Interviewer: The target is a BadM/Rrf2 family transcriptional regulator from Alphaproteobacteria.

Target sequence: MKRNSRLSLALHTLGHMAGAPDKLRTSADIADHAGTNPVVVRRVLGRLREAGLLISEKGHAGGWRLARAPQSITLADVYLALDESLVASVESDDVPSCSVEHALHRRVSSVMKDIEQSLIERLGETTISEVRGLPS

Starting binder: SIIDFYRWFLRTYDDRREKNGSSSLSAETLQELLERAEELLEEEGSSEAKRLYEQFENLYDIASILNAN

Designer: Every structure and binding effect discussed here is a computational prediction, not a measurement.

Interviewer: What happens with phenylalanine in place of Leu30, in the binder's second helix?

Designer: Computed binding hardly moves. Leu30 only grazes the target's Ile115 and Leu119, and the larger ring rests against both. But the binder's Leu59 trades target Glu116 and Leu119 for Met112, so contact may simply be redistributed. The starting design remains the incumbent.

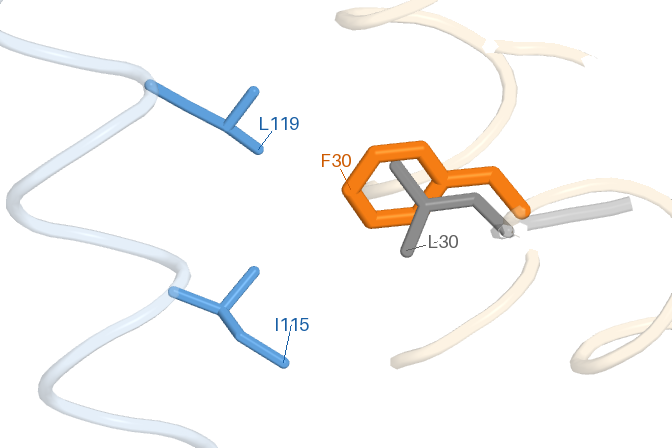
Phenylalanine in place of Leu30 near target Ile115 and Leu119, with the old side chain gray, the new one orange and target residues blue. The close-ups each come from a single predicted structure, whose polar contacts are dashed; the discussion ignores those that don't recur across predictions.

Interviewer: How about alanine in place of Ser24, in a loop, with leucine in place of Arg51, in the third helix?

Designer: The modelled interface is about the same. Like the serine, Ala24 only skims the target near Ser118. Leu51 gives up arginine's hydrogen bond to target His105 and just brushes Ser89. Neither mutation is kept.

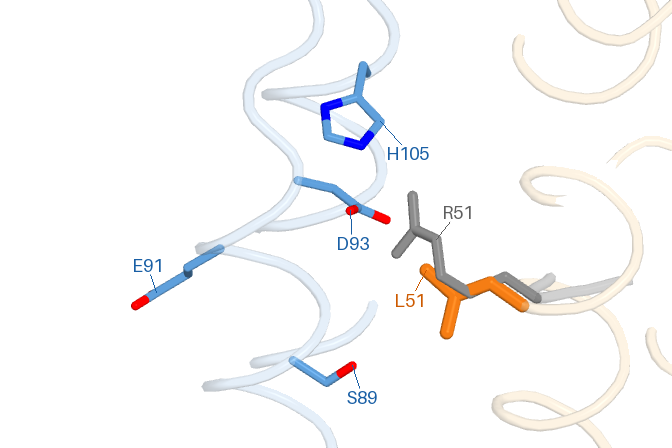
Leucine in place of Arg51, with target Ser89, Glu91, Asp93 and His105.

Interviewer: And leucine in place of Asn58 with glutamate in place of Asp61, both in the third helix?

Designer: Computed binding goes up, and this candidate becomes the incumbent. Both old residues hydrogen-bond to the target's Asn4. Leu58 instead nestles against target Tyr79 and Leu86, hydrophobic partners that suit it. Glu61, a carbon longer than aspartate, lies against target Leu7 and hydrogen-bonds to the side chain and backbone of Ser8. The binder's Ile65 and Ala68 also reach target Pro135 and Gly133, respectively. The two mutations share the credit.

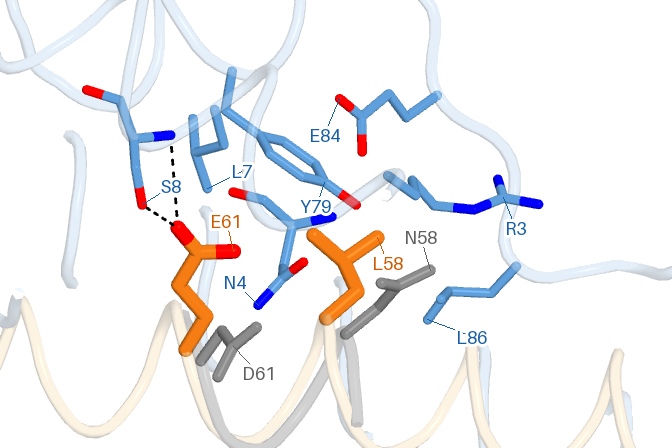
Leucine in place of Asn58 and glutamate in place of Asp61, with target Asn4, Leu7, Ser8, Tyr79 and Leu86.

Interviewer: What does valine in place of Ile62 do, in the same helix?

Designer: It leaves computed binding roughly level. Valine is a carbon smaller but meets the same target residues, Tyr79, Leu119 and Leu123. The binder's Leu58 loses target Leu86 and its Asn69 loses Val131, at no evident cost. Ile62 stays.

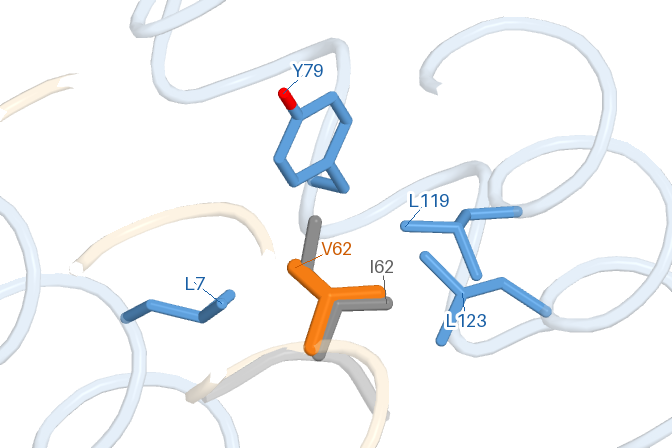
Valine in place of Ile62, with target Leu7, Tyr79, Leu119 and Leu123.

Interviewer: Near the binder's C-terminus, what about glutamine in place of Leu66 and histidine in place of Ala68?

Designer: The modelled interface deteriorates, so both are dropped. Leu66 sits against target Leu119, Arg122 and Leu123. Glutamine keeps the latter two and hydrogen-bonds to Leu119's backbone, but brings a polar amide to a largely hydrophobic patch. His68 loses alanine's contact with target Gly133, while the binder's Ile65 and Asn69 lose contacts with the target's tail. Either mutation could be responsible.

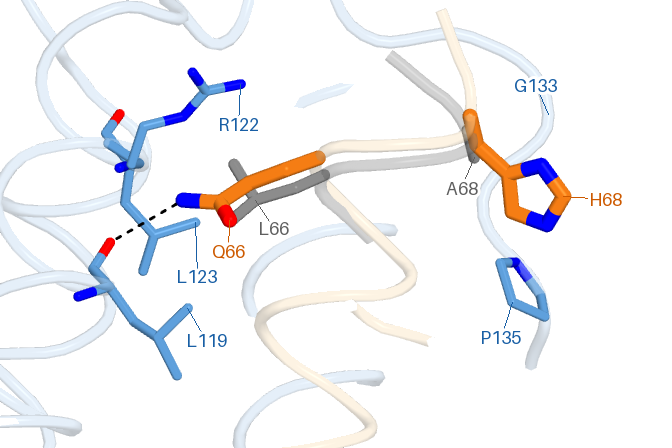
Glutamine in place of Leu66 and histidine in place of Ala68, with target Leu119, Arg122, Leu123, Gly133 and Pro135.

Interviewer: How does phenylalanine in place of Leu59 fare, in the third helix?

Designer: The modelled interface improves, giving a new incumbent. Leucine touches target Leu86, Ile115, Glu116 and Leu119, and the ring exchanges Leu86 for Met112 while keeping the rest. Its broad face probably covers this stretch of target helix more fully. Elsewhere, the binder's Ile3 gains target Leu104 and its Ala68 loses Gly133.

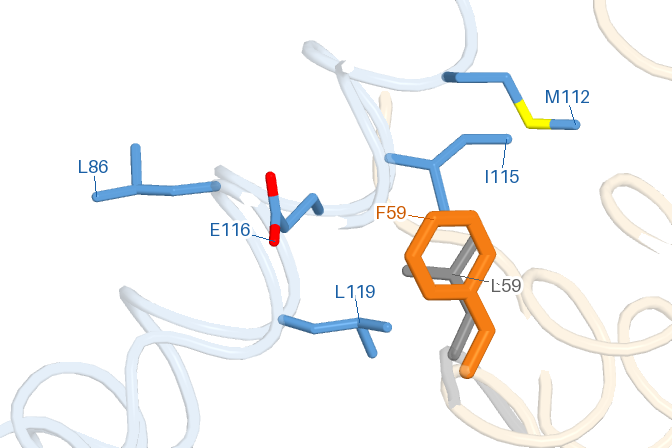
Phenylalanine in place of Leu59, with target Leu86, Met112, Ile115, Glu116 and Leu119.

Interviewer: Take aspartate in place of Glu48 and alanine in place of Leu66, toward opposite ends of that helix.

Designer: Computed binding goes down, and the incumbent stands. Glu48 has only a glancing contact with target His105, which the shorter aspartate loses. Ala66 still meets target Arg122 but no longer reaches Leu123. That lost hydrophobic contact is the likelier cause, though the pairing prevents a firm answer.

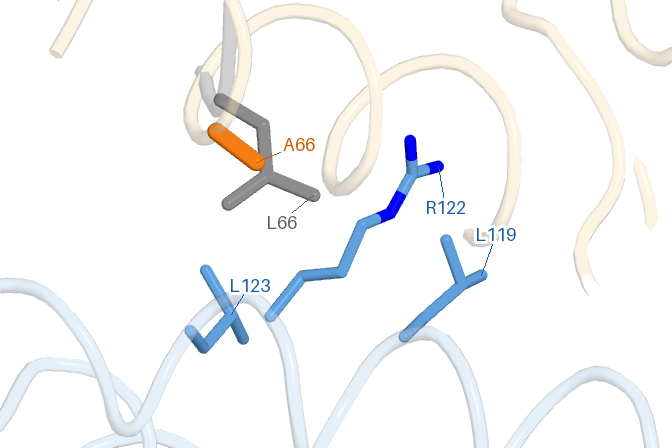
Alanine in place of Leu66, with target Leu119, Arg122 and Leu123.

Interviewer: In the first helix, what comes of glutamate in place of Asp14?

Designer: There is no real change in the modelled interface. Aspartate has no lasting contact with the target, and glutamate just reaches its Arg107. The charges are complementary, but no salt bridge forms. Asp14 is retained.

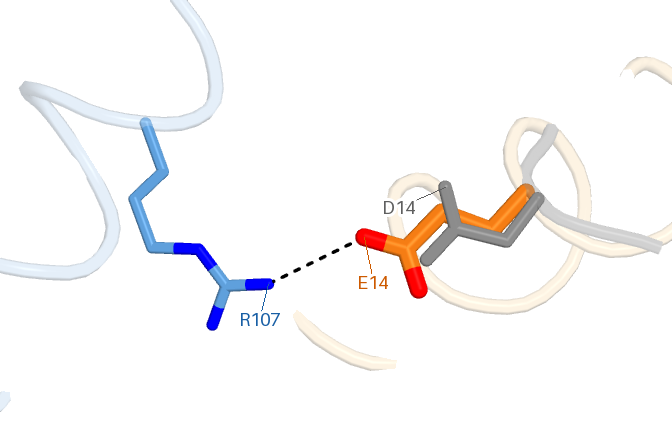
Glutamate in place of Asp14, with target Arg107.

Interviewer: What about phenylalanine in place of Leu58 plus isoleucine in place of Leu66?

Designer: With these two the modelled interface deteriorates, and neither is kept. In the incumbent, Leu58 touches target Asn4 and Tyr79, and the ring adds Arg3, Leu7 and Leu86. Ile66 adds target Leu119 to Arg122 and Leu123. However, the binder's Gln55 loses target Met112 and its Ile65 loses Leu7. The ring may crowd its neighbours, or isoleucine's branching may suit the helix less well, but the contacts don't settle it.

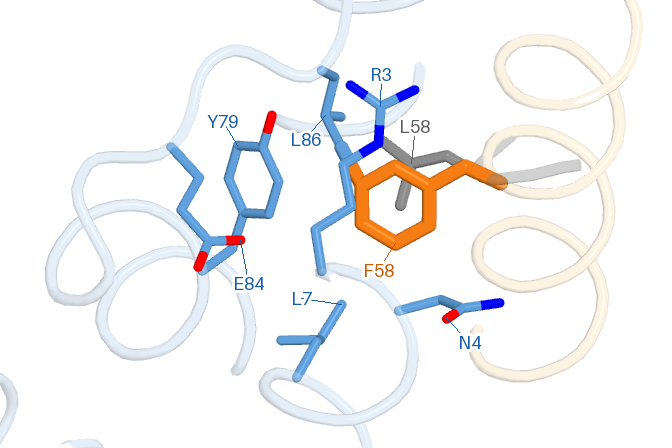
Phenylalanine in place of Leu58, with target Arg3, Asn4, Leu7, Tyr79 and Leu86.

Interviewer: And isoleucine in place of Leu10, in the first helix, with lysine in place of Gln55, in the third?

Designer: Computed binding holds about steady. Ile10 keeps target Arg107 and Val108 and swaps Val111 for Leu104, one hydrophobic partner for another. Lys55 keeps target Met112 and adds Ala88. The binder's Arg17 also comes near the like-charged target Arg107, which may offset any gain. The incumbent is unchanged.

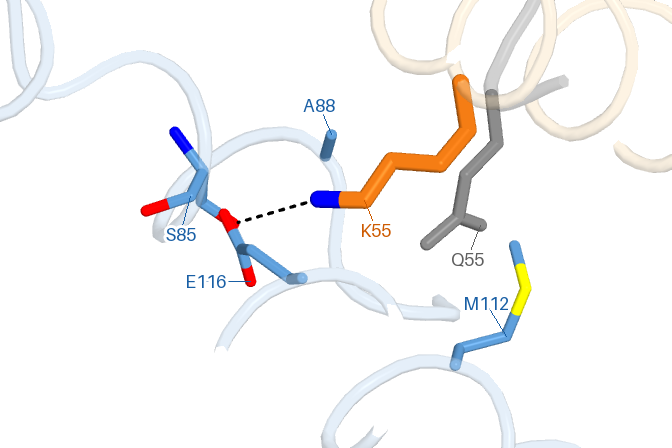
Lysine in place of Gln55, with target Ser85, Ala88, Met112 and Glu116.

Interviewer: What happens with valine in place of Glu48 and leucine in place of Arg51, a helical turn apart?

Designer: Computed binding goes up, and both join the incumbent. Arg51 by now has no stable target contact, whereas leucine settles against target Leu86, Ser89, Val90 and Asp93. Val48 brushes target His105, as glutamate does, and also Asp93. The binder's Leu52 gains target Val90 and Met112, although its Phe59 loses Met112. Removing these charges seems to let a hydrophobic patch form. The earlier candidate with Leu51 gains nothing, so the benefit may depend on Val48 or on the mutations adopted since.

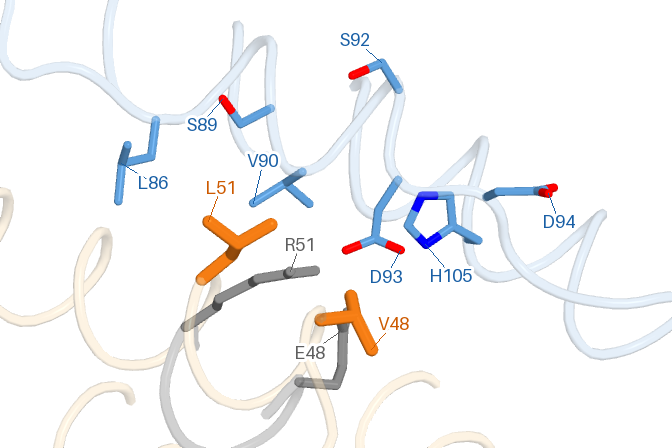
Leucine in place of Arg51 and valine in place of Glu48, with target Leu86, Ser89, Val90, Asp93 and His105.

Interviewer: What does arginine in place of Glu57 do, further along that helix?

Designer: The modelled interface is essentially unchanged. Glutamate lies against target Arg3, while arginine loses that contact and sits near the positive Lys2. Repulsion might be expected, but perhaps the target's N-terminal end is flexible enough to accommodate either charge. Glu57 stays.

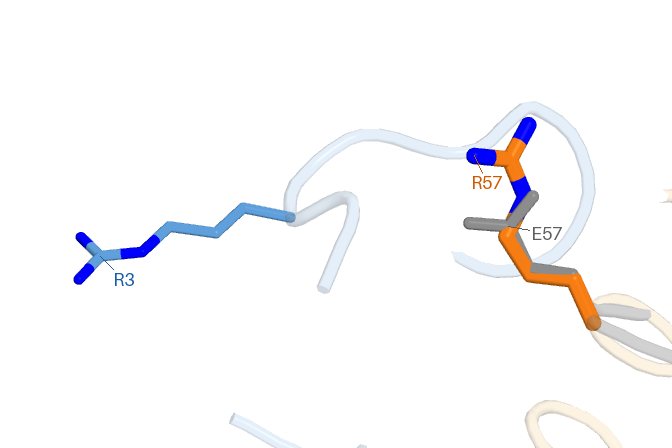
Arginine in place of Glu57, with target Arg3.

Interviewer: How about phenylalanine in place of Tyr6, in the first helix, and lysine in place of Leu25, in the loop after it?

Designer: Computed binding goes down sharply, and both are discarded. Phe6 keeps target Leu104, His105 and Val108 but lacks the hydroxyl for tyrosine's hydrogen bond to His105. Lys25 abandons leucine's contact with target Ile115, which the binder's Phe9 loses too. New contacts, including a salt bridge from binder Asp14 to target Arg107, don't compensate. The missing hydroxyl and the uncovered Ile115 are both plausible causes.

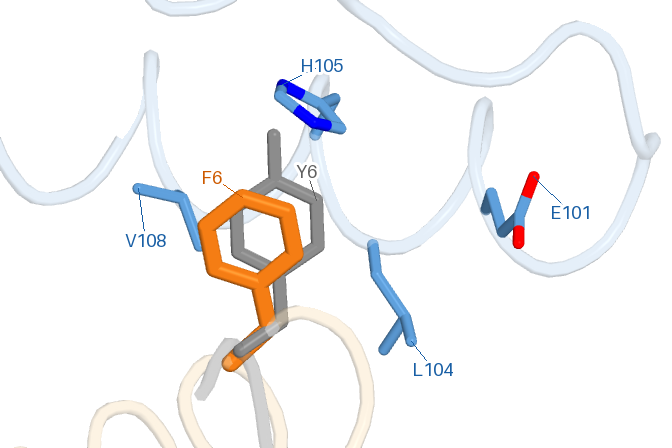
Phenylalanine in place of Tyr6, with target Glu101, Leu104, His105 and Val108.

Interviewer: And methionine in place of Glu61?

Designer: The modelled interface deteriorates, so glutamate stays. Methionine touches target Asn4, Ser8 and Pro135 but loses the hydrogen bond to Ser8, and the binder's Leu52 loses target Val90. New hydrogen bonds from binder Glu54 and Glu57 to target Arg3 and Asn4 don't rescue it. As a lone mutation, this suggests the bond to Ser8 is worth more than extra nonpolar contact.

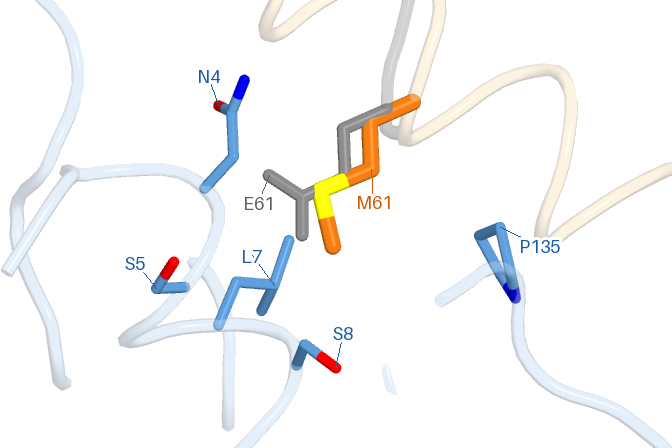
Methionine in place of Glu61, with target Asn4, Ser8 and Pro135.

Interviewer: What about glutamate in place of Leu25 together with glycine in place of Glu61?

Designer: Down goes computed binding, and the incumbent holds. Glu25 keeps target Ile115 and adds hydrogen bonds to Ser118 and, through its own backbone, Arg122, though the binder's Tyr13 loses Ile115. Gly61 forfeits the bond to target Ser8, only grazes Asn4 and tends to destabilize a helix. That fits the methionine result, but Glu25 may contribute too.

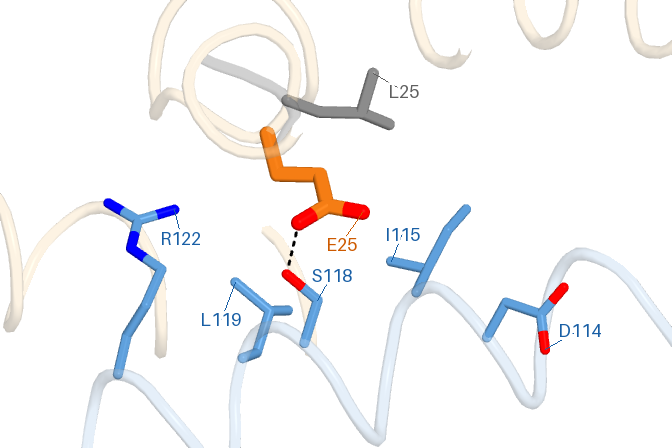
Glutamate in place of Leu25, with target Ile115, Ser118 and Arg122.

Interviewer: How does tyrosine in place of Glu54 fare, in the third helix?

Designer: Computed binding stays much the same. Glutamate rests against target Leu86, which the ring merely skims, while the binder's Leu30 gains target Leu119. The added bulk apparently finds little to cover, and Glu54 stays.

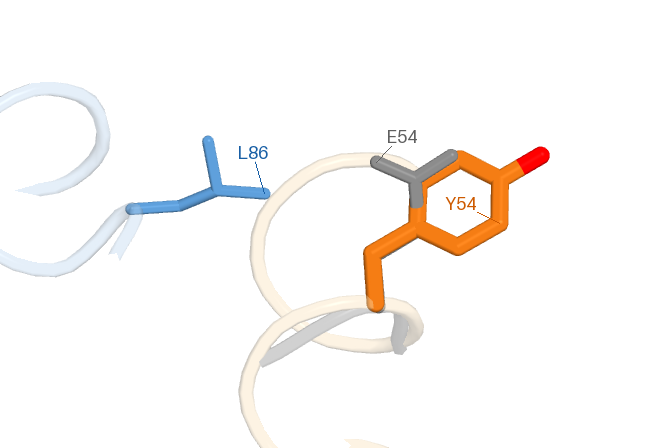
Tyrosine in place of Glu54, with target Leu86.

Interviewer: Which design comes out best overall?

Designer: The one carrying Val48, Leu51, Leu58, Phe59 and Glu61, all in the third helix. Its modelled interface improves greatly over the start and is predicted with confidence.

Final binder: SIIDFYRWFLRTYDDRREKNGSSSLSAETLQELLERAEELLEEEGSSVAKLLYEQFELFYEIASILNAN

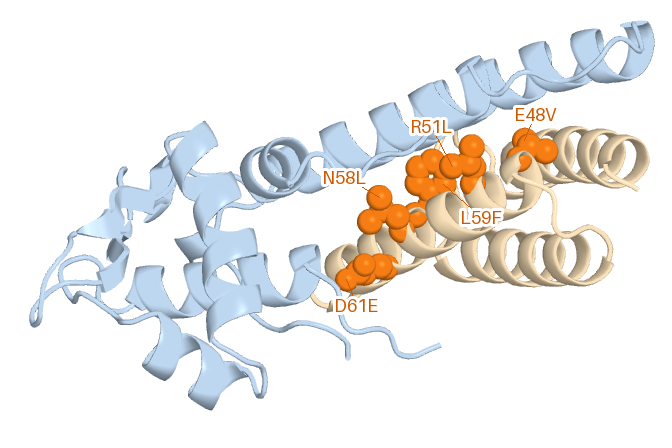
The whole final complex, with the target pale blue, the binder pale orange and side chains that differ from the start as orange spheres.

Interviewer: What does this target want from a binder?

Designer: The predictions favor broad hydrophobic coverage with well-placed hydrogen bonds. The binder's Tyr6, Phe9, Leu10, Tyr13 and Leu25 cover the target helix from Leu104 to Ile115, with Tyr6 bonding to His105. In the third helix, the predictions favor Val48 paired with Leu51, which lies by target Leu86 and Val90. They also favor leucine at 58 against target Tyr79, an aromatic ring at 59 over Ile115 and Leu119, and glutamate at 61 to reach Ser8. Isoleucine or valine serves at 62, while Ile65 and Leu66 cover target Leu7, Leu11 and Leu123.

The clearest thing to avoid is giving up the bond from binder position 61 to target Ser8. Replacing the binder's Tyr6, Leu25 or Leu66, or enlarging its Leu58, also looks risky, though that evidence comes only from paired mutations. The substitutions at binder positions 14, 30, 54 and 57 offer no predicted gain, and extra contacts alone don't guarantee a better modelled interface.